The target is a glutathione S-transferase from the Terrabacteria group.

Target sequence: MGEEKTIYHIVSNNLWIKSLEQGEYRGDTLDTEGFIHFSLVNQVLATANRHYHGVKGLVLLQVNTERLSSELKYEAAPWGESFPHLYGALNLDAVTCVFDFIPDANGDFVKLPF

Starting minibinder: QLSPEAYAQRKFLRYARILARAGGEPYAEIAEEFRRARSPRERLAVAERALELAERDAGDYDYGFELYYFLGYIRAFIRLIRRRLQ

The predicted pose of the binder on its target:
């Protein structure tokens, strides 16, 4: 877990643009849950289909964990699977790539954008 | 595989094309000047002029979401390319 170099975050275009203007990304869960939700590469599609089915206007952020300034913890979901959680704002210089992240005609996310 | 800078560039150019098709000829000229630019500093200069144009247009009450996203992404591009050129 701590050896993963790349993690991913799903976010709307609008929130991403606002974070670029603000100089850091806080997301919409940091103040309410205390951390930002991330995914490992093999968790991205399931997360997208669980939480964003049919949602358009998303980007996928690729993040280098070695550049993070906030604490990263790997914590279990109720079904036992561990996910990366960032306890603080995401510093933007940790974001290495941004991808359009678009569902298919049925609203399903079926492949990674890379 | 696009860096945040390259992604912002692709997005504001896409919205420039949309704005141009809606009758905004200056946005077509911006896209063309940007394609002809041969260096990051030339791209920055074009983007700075384009931002001025778009900010004047944003004073219009009904400019729509296309101009909103153009502004968001061109501001992002300018911020990112300036940092790279320091």
């Amino acid at each position: 877990m701590g050896e993963e170099k790349t993690i991913y975050h799903i976010v709307s275009n609008n929130l991403w643009i606002k974070s670029l203007e603000q100089g850091e990304y806080r997301g919409d869960t940091l103040d309410t849950e205390g951390f930002i939700h991330f995914s490992l590469v093999n968790q991205v599609l399931a997360t997208a289909n669980r939480h964003y089915h049919g949602v358009k206007g998303l980007v996928l952020l690729q993040v280098n964990t070695e550049r993070l300034s906030s604490e990263l913890k790997y914590e279990a979901a109720p079904w036992g699977e561990s996910f990366p959680h960032l306890y603080g704002a995401l510093n933007l210089d940790a974001v290495t790539c941004v991808f359009d992240f678009i569902p298919d005609a049925n609203g399903d996310f079926v492949k990674l954008p890379f | 595989q696009l860096s945040p800078e390259a992604y912002a560039q692709r997005k504001f150019l896409r919205y420039a094309r949309i704005l141009a098709r809606a009758g905004g000829e200056p946005y077509a000229e911006i896209a063309e000047e940007f394609r002809r630019a041969r260096s990051p500093r030339e791209r920055l200069a074009v983007a700075e002029r384009a931002l001025e144009l778009a900010e004047r247009d944003a004073g219009d009450y009904d400019y729509g979401f296309e101009l909103y996203y153009f502004l968001g992404y061109i501001r992002a591009f300018i911020r990112l390319i300036r940092r790279r050129l320091q």

Every structure and every effect on binding described here comes from computation, with nothing measured experimentally.

Problem: What does the conservative swap R75K do in the binder's fourth helix?

Solution: The variant ranks worse than the starting design, which remains the parent. Arg75 only grazes the target's Glu21, yet with lysine the binder cannot be placed reliably. So faint a contact does not explain the loss.

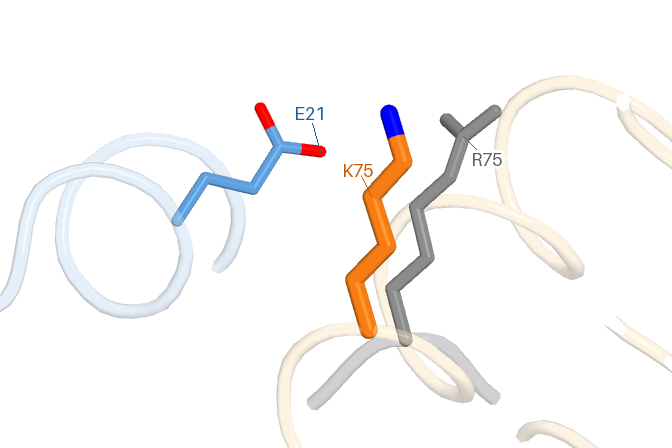
R75K near Glu21, with the old side chain in gray, the new one in orange and target residues in blue. In every panel, a dashed line is a polar contact in that particular model; the description keeps to bonds found in a majority of the models.

Problem: How does P4F, in the first helix, fare?

Solution: It comes out far behind in the prediction. Pro4 rests against the target's Val95 and Val98, whereas phenylalanine leaves the binding arrangement uncertain. Its ring may be too bulky here.

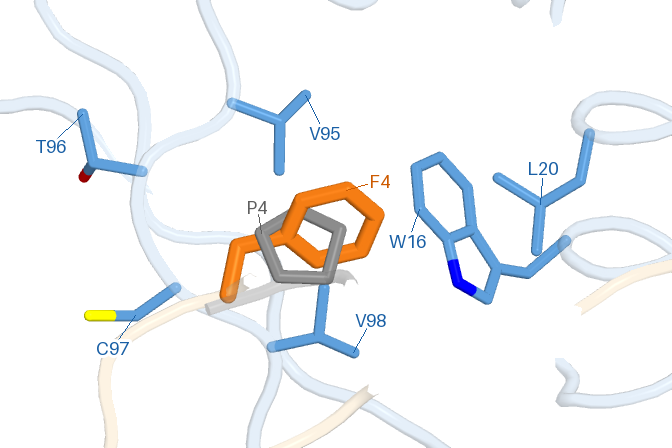
P4F with the target's Trp16, Leu20, Val95 and Val98.

Problem: What follows from L2F, in the binder's opening loop?

Solution: The modelled interface improves greatly, and this variant becomes the parent. Leu2 makes a backbone hydrogen bond to the target's Val98, while Phe2 nestles among Trp16, Leu20, Val95 and Val98. The binder shifts: Gln1 and Pro4 lose their packing, but Tyr7 reaches the target's Trp16 and Leu20, and Arg14 forms a salt bridge with its Asp100. Better burial of this hydrophobic patch probably contributes.

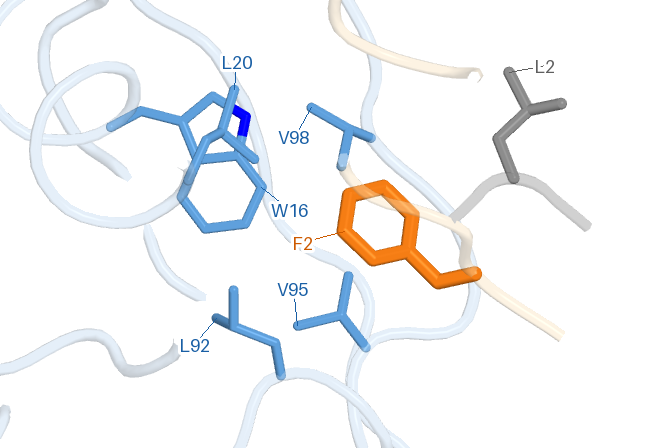
L2F among the target's Trp16, Leu20, Val95 and Val98, with the old binder overlaid on the new pose.

Problem: Does Y7H, in the first helix, make a difference?

Solution: It is predicted to be neutral, and the parent stays. Tyr7 hydrogen-bonds to the target's Trp16 and lies against Trp16, Leu20 and Val98. Histidine keeps Val98 and hydrogen-bonds to Asp100. As the binder moves, Phe2 loses packing while Pro4 regains some, so the changes may cancel.

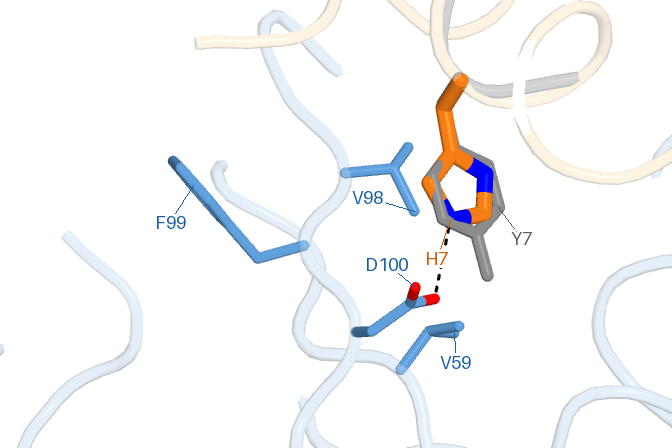
Y7H near the target's Val98 and Asp100, with the old binder overlaid on the new pose.

Problem: What happens with F2R in the opening loop?

Solution: This variant scores far below the parent. Phenylalanine's hydrophobic contacts give way to a backbone hydrogen bond with the target's Val98, and the contacts that Tyr7 and Arg14 gained with L2F disappear. A charged, flexible chain seems a poor substitute for the ring.

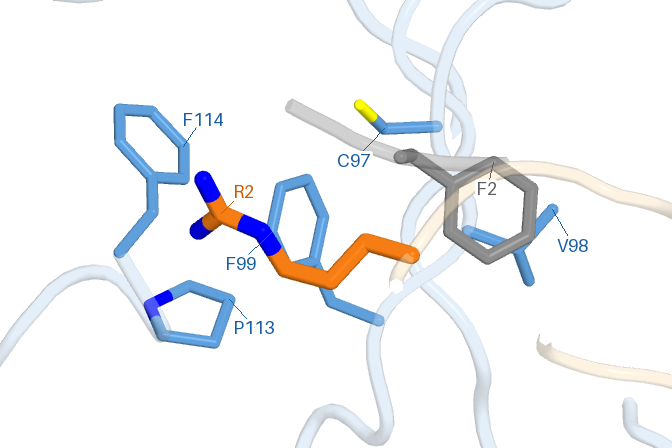
F2R near the target's Cys97, Val98 and Phe99, with the old binder overlaid on the new pose.

Problem: How does Y7L, an aliphatic swap in the first helix, compare?

Solution: It ranks far worse. Of tyrosine's partners on the target, leucine keeps only Leu20, and Phe2 slides toward the target's Leu92 and Asp93. Tyrosine and histidine both offer a flat ring and a hydrogen bond, which may be what leucine lacks.

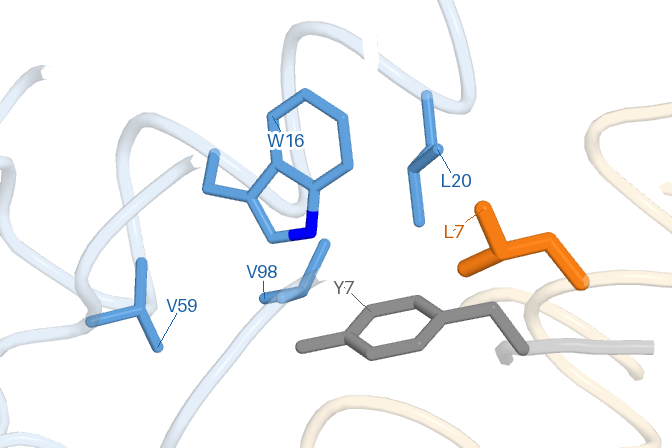
Y7L with the target's Trp16, Leu20, Val59 and Val98.

Problem: One helical turn along, what does K11I do?

Solution: The modelled interface deteriorates sharply. Lys11 forms a salt bridge with the target's Asp100, which isoleucine merely brushes and has no charge to pair with. The binder also shifts, costing Phe2 much of its packing.

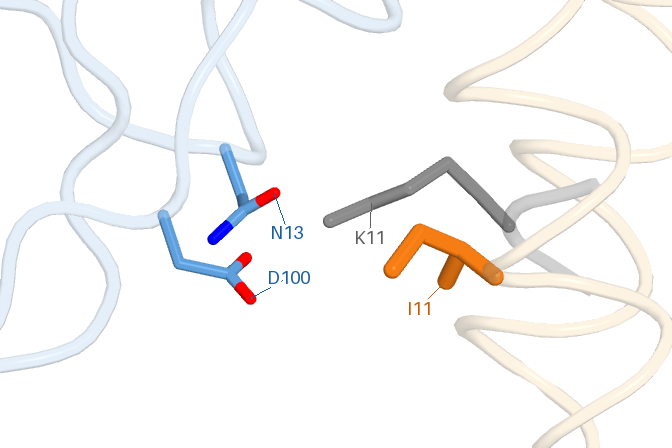
K11I beside the target's Asn13 and Asp100.

Problem: Where does Y7W, with a larger ring in the first helix, rank?

Solution: It scores far below the parent. Tyrosine's fit against the target's Trp16, Leu20 and Val98 gives way to an uncertain placement of the binder. Tryptophan has a ring and can hydrogen-bond, so size or shape probably matters too.

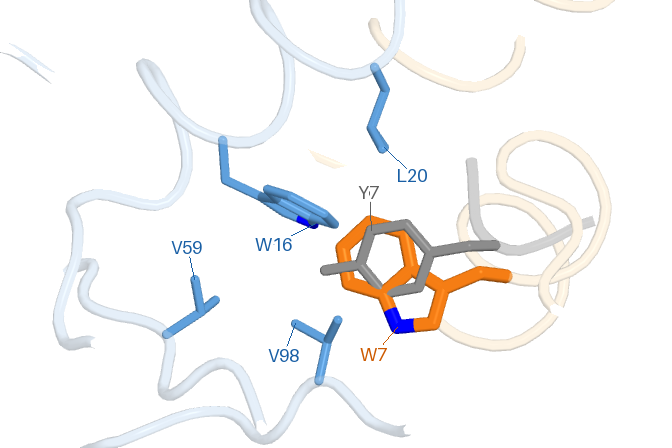
Y7W with the target's Trp16, Leu20, Val59 and Val98.

Problem: What about the polar swap K11N in the same helix?

Solution: It is predicted to be deleterious. Asparagine makes no lasting contact, so the bridge to the target's Asp100 goes, as does Tyr73's packing against the target's Asn13. Together with K11I, this suggests that lysine's charge and reach matter.

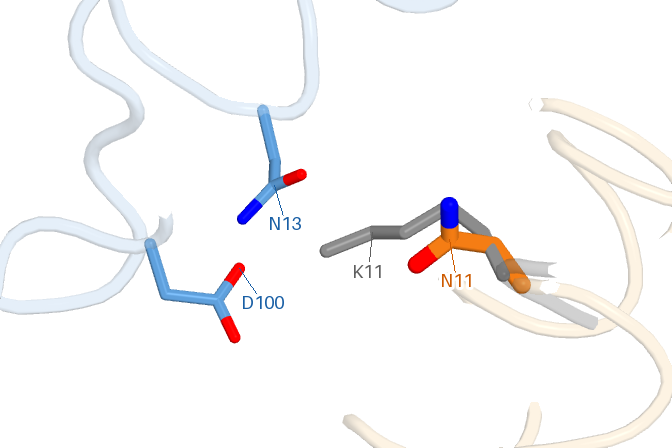
K11N beside the target's Asn13 and Asp100.

Problem: What comes of R79A in the fourth helix?

Solution: It comes out ahead in the prediction and joins L2F in the parent. Arg79 both touches the target's Glu21 and forms a salt bridge with it; alanine keeps only the packing. Tyr73 also loses packing against the target's Asn13. These contacts do not explain the gain, though an exposed salt bridge may not repay the cost of immobilizing a long side chain.

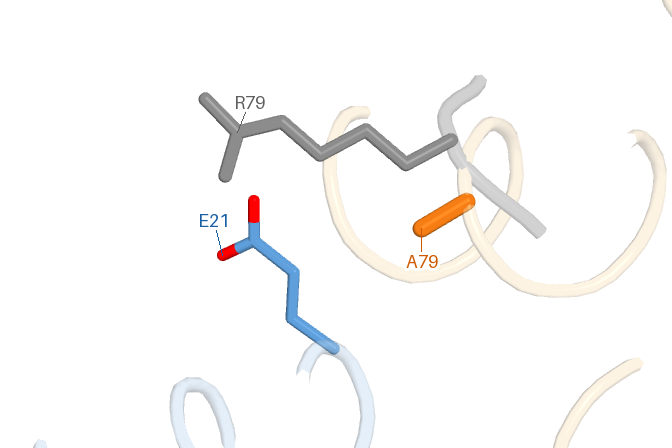
R79A beside the target's Glu21.

Problem: Back in the first helix, how does P4V fare?

Solution: It ranks better and is carried forward. Proline now only skims the target's Leu20, whereas valine sits against Trp16, Leu20 and Leu92, apparently a good fit for a compact hydrophobic group. Phe2 trades the target's Trp16 for Cys97, and Tyr7 loses its hydrogen bond to Trp16. Meanwhile Tyr68 and Tyr69 engage the target's Asn14 and Ile17, respectively.

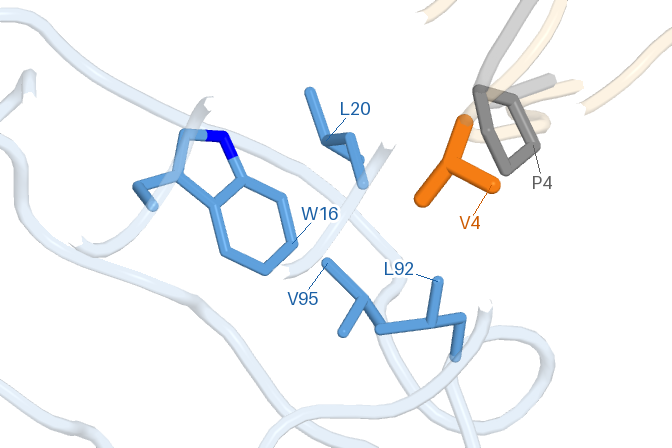
P4V among the target's Trp16, Leu20, Leu92 and Val95.

Problem: What does Q1M do at the binder's tip?

Solution: It scores level with the parent and is not kept. Neither glutamine nor methionine holds a steady contact with the target.

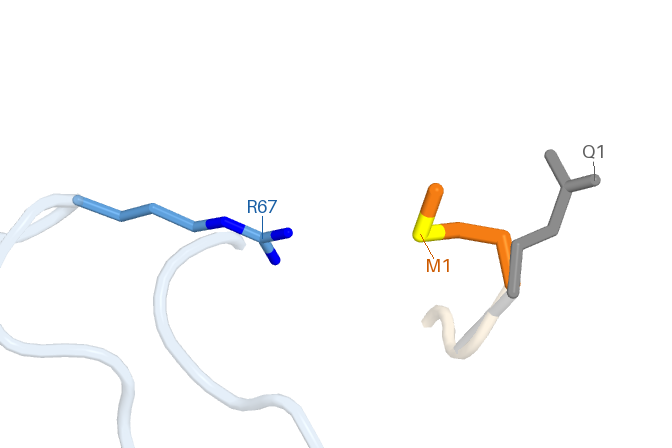
Q1M with the target's Arg67.

Problem: How does L80T, in the fourth helix, compare?

Solution: The variant falls far behind in the prediction. Leu80 leans on the target's Leu20, a contact that the shorter, more polar threonine lacks. Tyr7 regains its hydrogen bond to the target's Trp16, but Val4 loses that partner, and Tyr68 and Arg83 lose hydrogen bonds. Leucine may therefore help seat both helices.

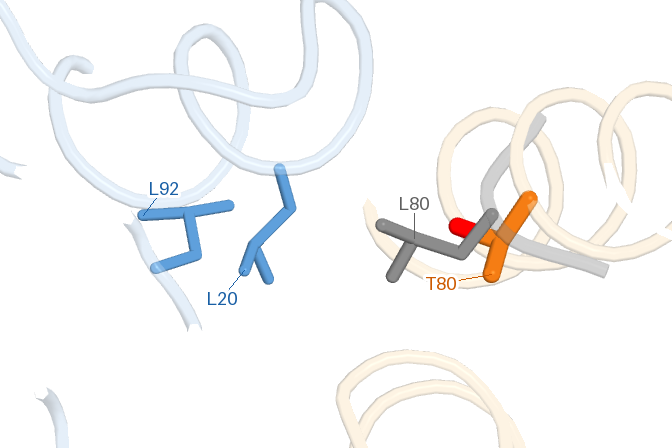
L80T near the target's Leu20 and Leu92.

Problem: What follows from reversing a charge in the second helix with R35E?

Solution: The ranking is essentially unchanged, and the parent stays. Neither side chain engages the target consistently, which probably explains the tolerance.

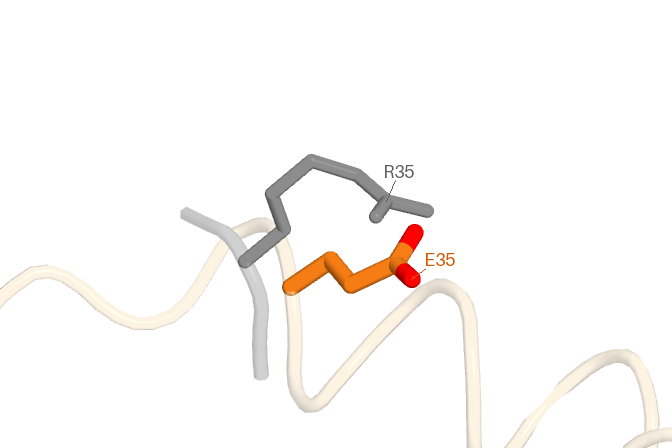
R35E, with no target residue close enough to draw.

Problem: What happens with R75Q in the fourth helix?

Solution: It is predicted to be strongly deleterious. As with lysine, no dependable complex emerges. Something particular to arginine seems to matter, although its glancing contact with the target's Glu21 does not reveal what.

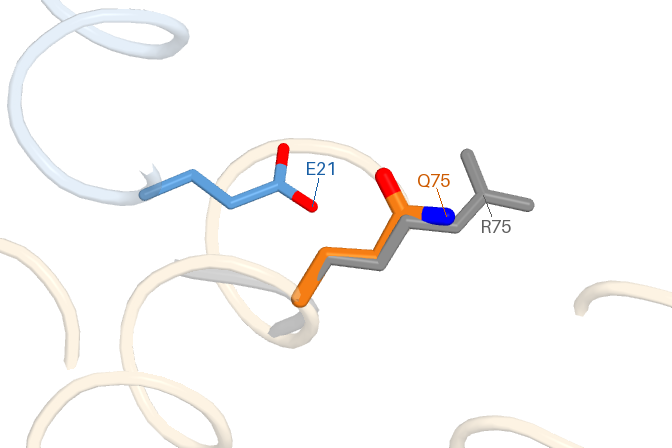
R75Q near the target's Glu21, with the variant overlaid on the parent's pose.

Problem: Where does D60R, in the third helix, rank?

Solution: It ranks alongside the parent and is not adopted. Aspartate and arginine both lack a stable target contact, so charge here appears unimportant to the interface.

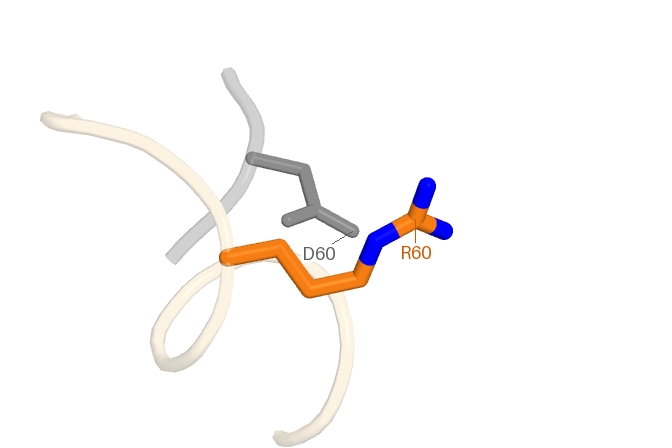
D60R, with no target residue near enough to show.

Problem: What does L80K do in the fourth helix?

Solution: It scores far below the parent. Leucine's contact with the target's Leu20 gives way to a binder with no reliable placement. Lysine is long but charged, so, taken with L80T, this points to a need for hydrophobic bulk.

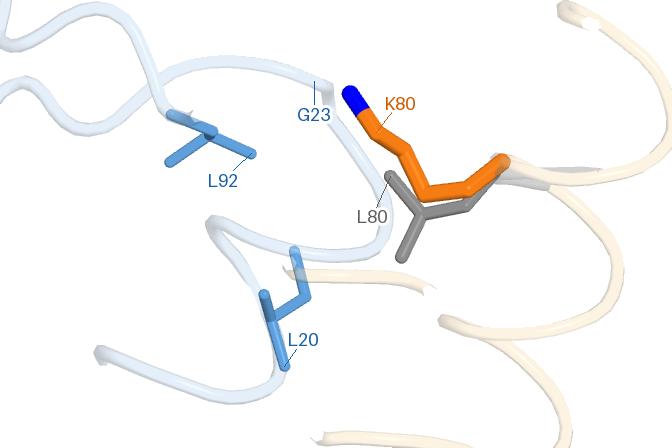
L80K near the target's Leu20, Gly23 and Leu92, with the variant overlaid on the parent's pose.

The best design carries L2F+P4V+R79A and comes out far ahead of the start in the prediction, with a confidently modelled interface.

Final sequence: QFSVEAYAQRKFLRYARILARAGGEPYAEIAEEFRRARSPRERLAVAERALELAERDAGDYDYGFELYYFLGYIRAFIALIRRRLQ

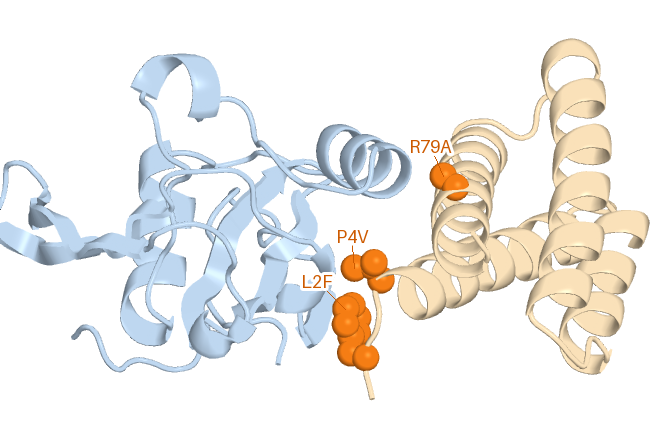
The final complex, with the target in pale blue, the binder in pale orange and the side chains of L2F+P4V+R79A as orange spheres.

The predictions favor a binder that covers the target's hydrophobic patch, formed by Trp16, Leu20, Leu92 and Val95 through Val98, with well-sized side chains: phenylalanine at binder position 2, a compact valine at 4, tyrosine at 7 (or histidine, in a shifted pose) and leucine at 80. Beside this patch, the binder's positively charged Lys11 and Arg14 pair with the target's Asp100.

Along the binder's fourth helix, they favor alanine over arginine at 79 and, for unclear reasons, arginine at 75. Tyr68, Tyr69 and Tyr73 cover the target's Asn13, Asn14 and Ile17, Ala76 meets its Leu20 and Glu21, and Arg83 hydrogen-bonds to its backbone, though no swap tests these residues or Arg14. The changes to avoid, by these predictions, are charge at 2, a large ring at 4, leucine or tryptophan at 7, loss of the positive charge at 11, and polar or charged side chains at 80.